# Nanobody variants against a Sigma-70-like protein from Pseudonocardia

The target was a Sigma-70-like protein from Pseudonocardia: MVPGARELAGLLRGIRGGDLDALRRLYDATGALVFGTLFTALQDQDRATEATERCFLWLWRTAPSVDSGHPCALTFLLRAVRRELADPPPEP

The starting nanobody, numbered sequentially along its chain, was: DVQLVESGGGLVQAGGSLRLSCAASGFTFRYAARYWGRQAPGKGREWVSDIDPDTGDTYYASSVKGRFTISRDNAKNTLYLQMNNLKPEDTALYYCVKLFIRDGQILQVWGQGTQVTVSS

In silico complex, binder last:
Amino acid sequence: MVPGARELAGLLRGIRGGDLDALRRLYDATGALVFGTLFTALQDQDRATEATERCFLWLWRTAPSVDSGHPCALTFLLRAVRRELADPPPEP
Amino acid sequence: DVQLVESGGGLVQAGGSLRLSCAASGFTFRYAARYWGRQAPGKGREWVSDIDPDTGDTYYASSVKGRFTISRDNAKNTLYLQMNNLKPEDTALYYCVKLFIRDGQILQVWGQGTQVTVSS
């Protein structure tokens, strides 16, 4: 079950402050959704796993730069997913 | 096994330069989710810089933009951080980090780090 908006905003605030546990907790809450979306499009477990890793780096990188923006972590993750599907790395 | 070995740190006077290296093994470096971070004494860990594995675009924390330059050598599985015009507030343990998903968990893997100390 995906956490409510208040809990997600708290996790994003922790990520913006560099809290590694907040990143882990956000992955626990949303990682299956992100992976499942990527796997459906990519049809390859290893590629979807690597793309998921990059999505969470994207969120970790971008969270400090959105102080005035919307605090919804899921919005950032969905943007990261779209970015991965537009230009996926080649298969090894 | 995933391994990250940082090097190139040291004691330097303010205004000086250092070049950090992170040698990586146990994963496909070219497309990996990895970055440079640092931890100053008594403070939390801070993301410093990363390079987009697909586009090569570089990103920096505002506190280091214009002074630090990230680069990579995919053939050598090595990430670099050129640090110029160093300031005392740059004093920290610097480490490279790989985001890694295993057994349904996201983990951050790093080595021992390399100490950078900037004297005034």

All structures here were modeled, and the effects on binding are estimates drawn from them, with no experimental test.

## 1. Leucine 99 to glutamine

Changing leucine 99 to glutamine in the nanobody's CDR3 sent computed binding sharply down. Leu99 had rested against the target's Phe56 and Leu57, whereas the glutamine design could not be placed reliably on the target. A polar amide was probably a poor partner for these hydrophobic side chains. The starting design remained the parent sequence.

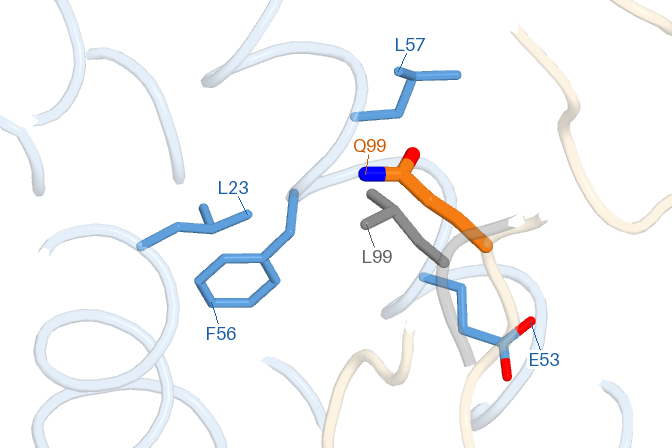
Leucine 99 (gray) to glutamine (orange), overlaid on the parent's pose, with target Leu23, Glu53, Phe56 and Leu57 in blue. Only one of the repeated predictions is pictured each time, with dashes for its possible hydrogen bonds; a bond that most other predictions lack is treated as absent in the text.

## 2. Tyrosine 35 to phenylalanine

The CDR1 edit of tyrosine 35 to phenylalanine left computed binding about the same. Both rings lay against the target's Trp60, suggesting that the hydroxyl contributed little in this background. The parent sequence kept Tyr35.

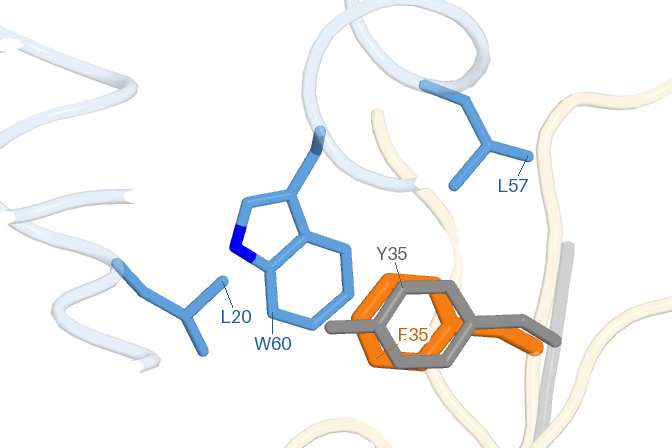
Tyrosine 35 to phenylalanine, with target Leu20, Leu57 and Trp60.

## 3. Leucine 99 to phenylalanine

With leucine 99 changed to phenylalanine, the design was predicted to bind better. The ring kept leucine's contacts with target Phe56 and Leu57 and also reached Leu23 and Trp60. Nearby, the nanobody's Tyr35 gained a hydrogen bond to target Trp60. The larger aromatic side chain seemed to fill this hydrophobic patch more completely, and the design became the parent sequence.

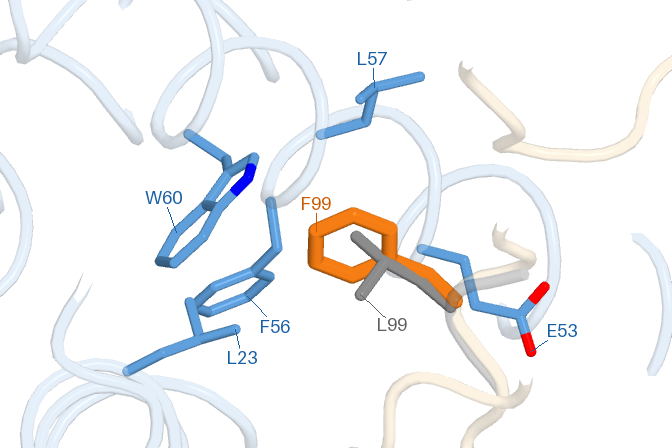
Leucine 99 to phenylalanine, among target Leu23, Glu53, Phe56, Leu57 and Trp60.

## 4. Phenylalanine 99 to isoleucine

Editing phenylalanine 99 to isoleucine was strongly disfavored by the calculation. Phe99 had spanned target Leu23, Phe56, Leu57 and Trp60, but with isoleucine no dependable binding arrangement emerged. Since leucine had supported one, hydrophobicity alone was apparently insufficient, and isoleucine's branch next to the backbone may have fitted poorly. Phe99 stayed.

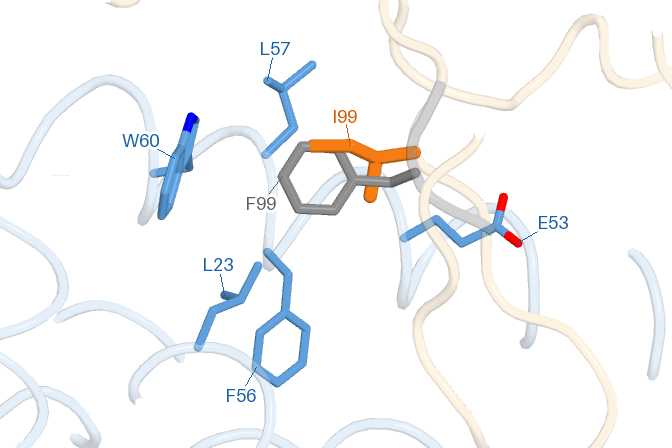
Phenylalanine 99 to isoleucine, overlaid on the parent's pose, with target Leu23, Glu53, Phe56, Leu57 and Trp60.

## 5. Aspartate 54 to valine

Computed binding went up with the CDR2 edit of aspartate 54 to valine. The aspartate had formed a salt bridge with target Arg54 and touched Pro89, but it also sat near the target's negatively charged Glu84. Valine gave up the salt bridge and lay against target Arg54 and Pro89.

Relief from charge repulsion plausibly outweighed the lost pairing. Contacts shifted elsewhere too, with nanobody Ile106 reaching target Leu23 and nanobody Gln108 reaching target Trp60. Val54 joined Phe99 in the parent sequence.

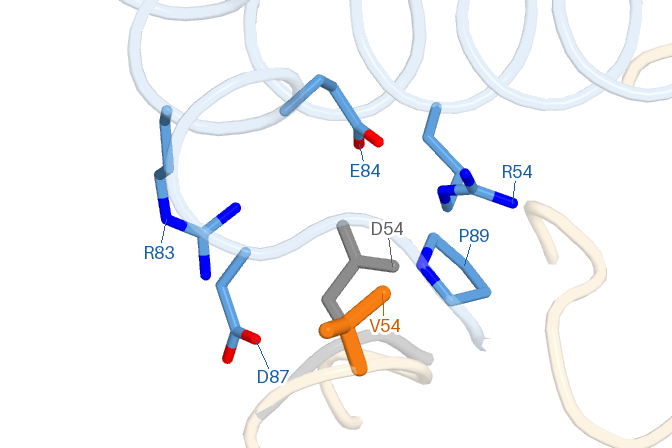
Aspartate 54 to valine, with target Arg54, Arg83, Glu84, Asp87 and Pro89.

## 6. Alanine 33 to glycine

Trimming alanine 33 to glycine in CDR1 gave a design predicted to bind worse. Alanine had nestled against target Glu53, Arg54 and Leu57, while glycine only grazed Arg54 and Leu57. Losing the methyl group probably left a gap and may also have loosened the backbone. The edit was dropped.

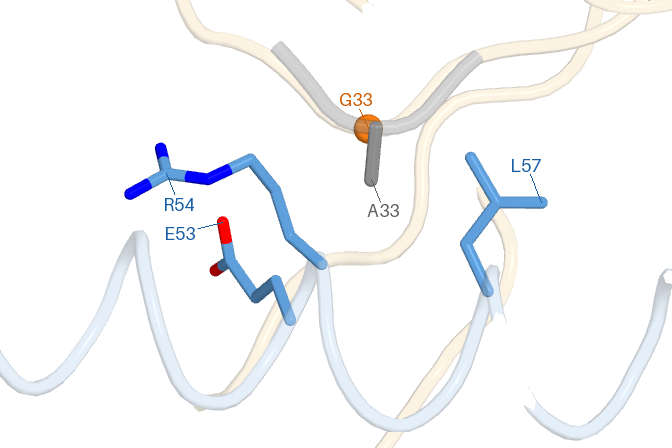
Alanine 33 to glycine, beside target Glu53, Arg54 and Leu57.

## 7. Phenylalanine 99 to lysine

The edit of phenylalanine 99 to lysine brought computed binding down steeply. In the parent sequence, the ring touched target Leu23, Glu53, Phe56, Leu57 and Trp60; with lysine, the position of the whole nanobody became uncertain. Burying a charge among mostly nonpolar residues is costly, and the target's Glu53 apparently could not compensate. Phe99 was retained.

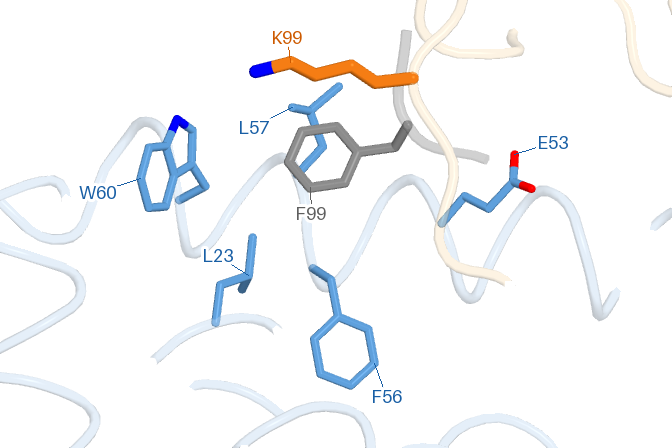
Phenylalanine 99 to lysine, with target Leu23, Glu53, Phe56, Leu57 and Trp60.

## 8. Tyrosine 31 to isoleucine

In CDR1, changing tyrosine 31 to isoleucine was heavily disfavored by the calculation. Tyr31 had leaned on the target's loop residues Pro89 and Pro90 and made a backbone hydrogen bond to target Arg54. The isoleucine design yielded no trustworthy complex. Aromatic rings often stack well on proline, so the loss of that flat face was a likely cause. The parent sequence kept Tyr31.

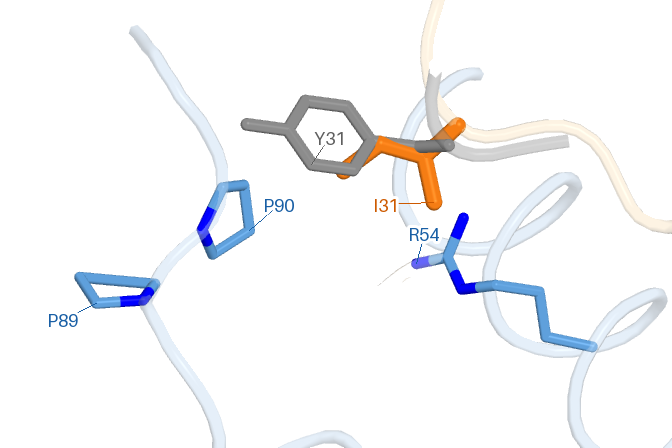
Tyrosine 31 to isoleucine, near target Arg54, Pro89 and Pro90.

## 9. Proline 53 to aspartate

After proline 53 was changed to aspartate in CDR2, the design was predicted to bind about as well as before. Proline had touched target Arg54, but aspartate found no lasting partner, despite its complementary charge. The nanobody's neighboring Val54 also traded contact with target Arg54 for Asp87. The proline contact appeared dispensable, but the edit offered no clear gain and was not kept.

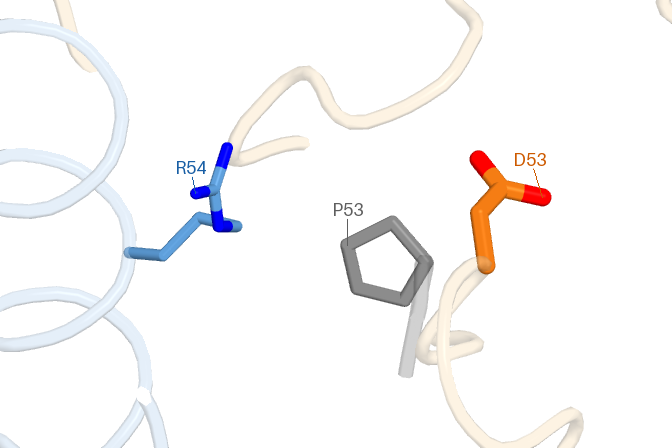
Proline 53 to aspartate, with target Arg54.

## 10. Glycine 104 to tryptophan

Enlarging glycine 104 to tryptophan in CDR3 made little difference to computed binding. Glycine had only brushed target Tyr27 and Asp28. Tryptophan reached target Ala32, and nanobody Ile101 picked up a contact with target Thr49. This position seemed to lie at the rim of the interface, where extra bulk could fit without adding much. Gly104 stayed.

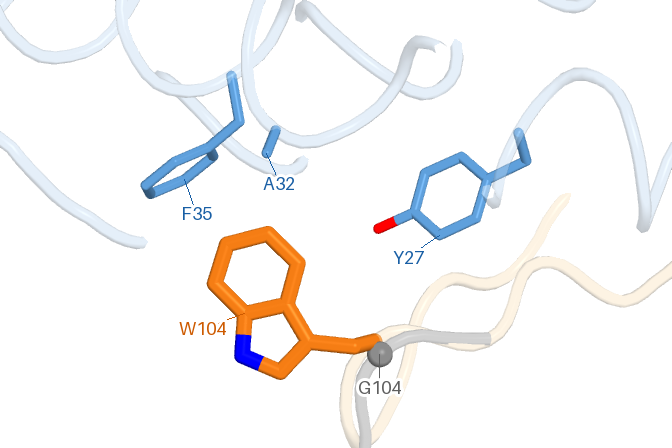
Glycine 104 to tryptophan, with target Tyr27, Ala32 and Phe35.

## 11. Glutamine 108 to aspartate

Computed binding went down when glutamine 108 was changed to aspartate in CDR3. Glutamine had lain along target Leu20, Leu23 and Trp60. Aspartate exchanged those contacts for a salt bridge with target Arg24, and among other shifts, nanobody Ile106 lost touch with target Leu23. The new charge pair apparently did not repay the lost packing against this nonpolar surface, and the edit was discarded.

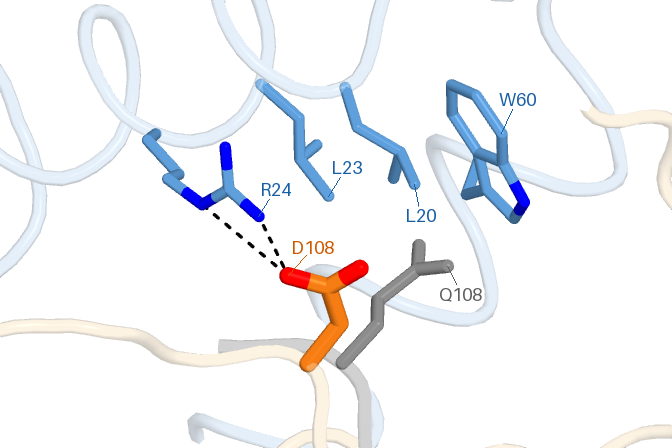
Glutamine 108 to aspartate, with target Leu20, Leu23, Arg24 and Trp60.

## 12. Isoleucine 101 to valine

Shortening isoleucine 101 to valine in CDR3 was neither favored nor disfavored by the calculation. Valine lost the contact with target Thr52 but still touched Tyr27 and Glu53, and it preserved the backbone hydrogen bond to Glu53. Those shared interactions may have been the ones that mattered. The parent sequence retained Ile101.

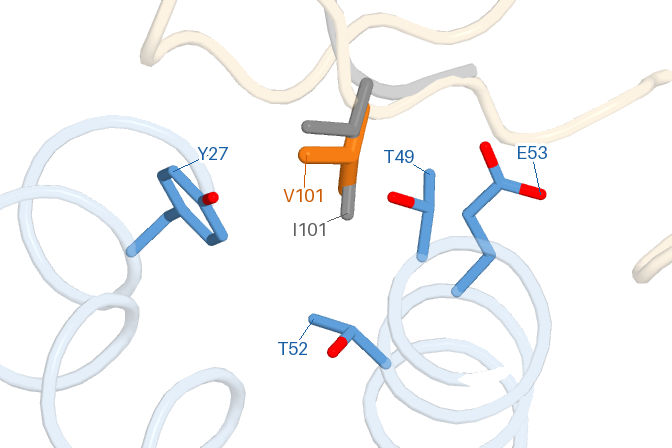
Isoleucine 101 to valine, beside target Tyr27, Thr49, Thr52 and Glu53.

## 13. Glycine 104 to proline

With glycine 104 changed to proline, computed binding held roughly steady. Like glycine, proline only skimmed target Tyr27 and Asp28, and nanobody Ile101 again gained contact with target Thr49. Flexible, bulky and rigid residues had now fared alike here, suggesting that the target asked little of this position. The edit was not carried forward.

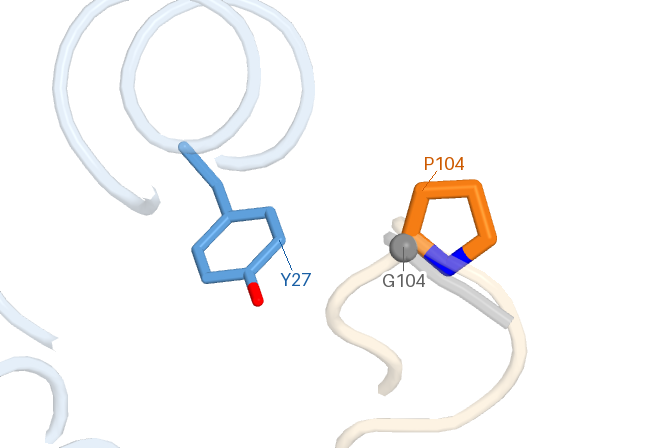
Glycine 104 to proline, with target Tyr27.

## 14. Phenylalanine 100 to leucine

The CDR3 edit of phenylalanine 100 to leucine was favored by the calculation. Both residues made only glancing contact with target Glu53, so their own contacts did not explain the gain. Elsewhere, nanobody Asp52 formed a salt bridge with target Arg61, and nanobody Ile101 reached target Thr49, although each contact had appeared before in a design that did not improve. An indirect effect on loop shape was possible. Leu100 entered the parent sequence.

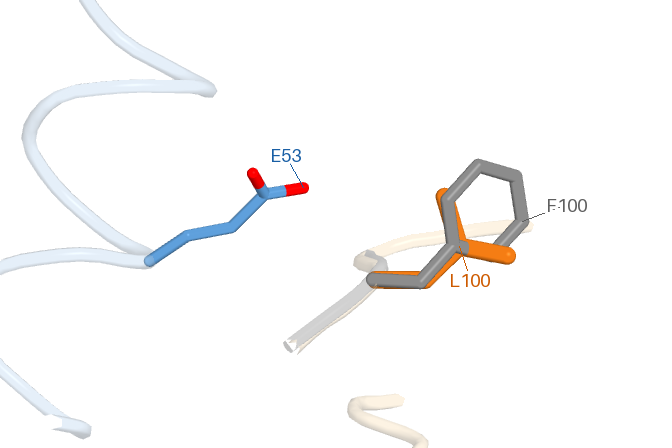
Phenylalanine 100 to leucine, with target Glu53.

## 15. Phenylalanine 99 to isoleucine

Changing phenylalanine 99 to isoleucine, now alongside Val54 and Leu100, gave a design predicted to bind worse. Isoleucine still touched target Glu53 and Leu57 but fell short of Leu23, Phe56 and Trp60, and nanobody Gln108 also lost target Trp60. The penalty was milder than in design 4, perhaps because the rest of the interface now held together better. Phe99 again stayed.

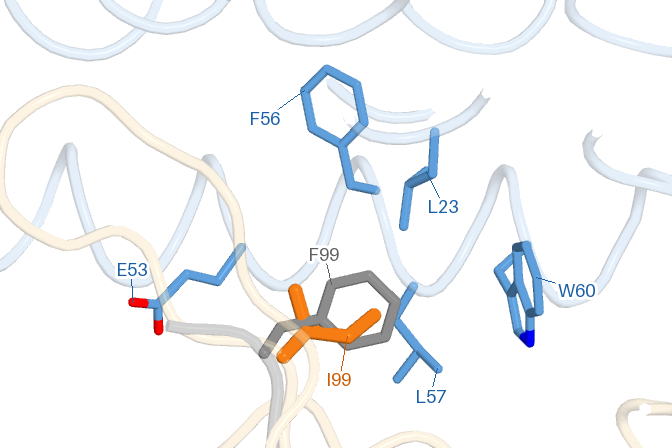
Phenylalanine 99 to isoleucine, among target Leu23, Glu53, Phe56, Leu57 and Trp60.

## 16. Valine 54 to glutamine

Editing valine 54 to glutamine left computed binding essentially unchanged. Where valine had rested on target Arg54 and Pro89, glutamine touched target Glu84 and formed hydrogen bonds to Arg83 and the backbone of Asp87. That such different neutral residues fared alike suggested that the gain in design 5 came mainly from removing the negative charge. Val54 was kept.

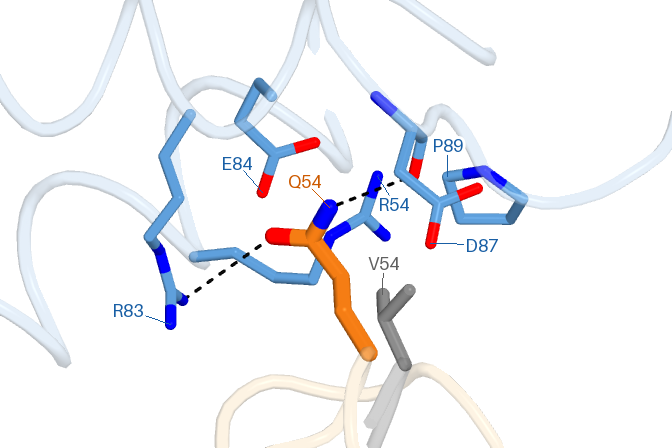
Valine 54 to glutamine, with target Arg54, Arg83, Glu84, Asp87 and Pro89.

## The resulting design and what the predictions favor

The best design combined leucine 99 to phenylalanine, aspartate 54 to valine and phenylalanine 100 to leucine. It was predicted to bind far better than the start, and its interface was modeled with confidence.

Its sequence was: DVQLVESGGGLVQAGGSLRLSCAASGFTFRYAARYWGRQAPGKGREWVSDIDPVTGDTYYASSVKGRFTISRDNAKNTLYLQMNNLKPEDTALYYCVKFLIRDGQILQVWGQGTQVTVSS

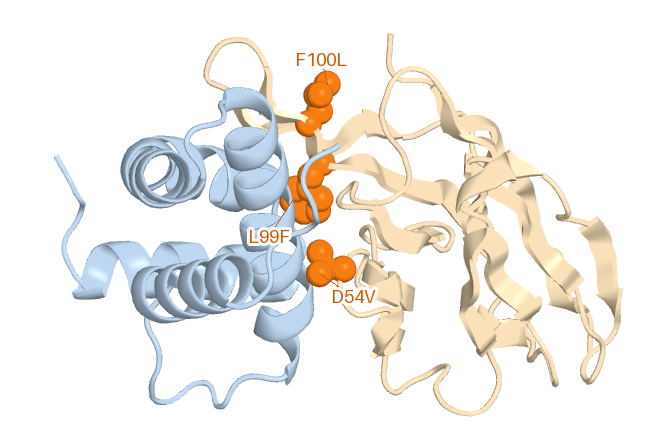
The whole final complex, with the target in pale blue, the nanobody in pale orange and the side chains that differ from the start as orange spheres.

The predictions favored an aromatic ring at nanobody position 99, covering the helical patch formed by target Leu23, Phe56, Leu57 and Trp60. They also favored keeping the ring of Tyr31 against the target's prolines, the methyl of Ala33 in its close fit, and the neutral Gln108 along target Leu20, Leu23 and Trp60. Nanobody position 54 did best uncharged, and position 100 did better with leucine than phenylalanine, for reasons that remained unclear.

Around this core, modeled salt bridges joined nanobody Lys98 to target Glu53, nanobody Asp50 to target Arg61, and nanobody Asp52 to target Arg61 and Arg83, though no edit tested them directly. Nanobody positions 35, 53, 101 and 104 tolerated the substitutions tried.

The calculations argued against polar, charged or beta-branched side chains at nanobody position 99, against losing the ring at 31 or the methyl at 33, and against aspartate at 54 or 108, even where it formed a salt bridge.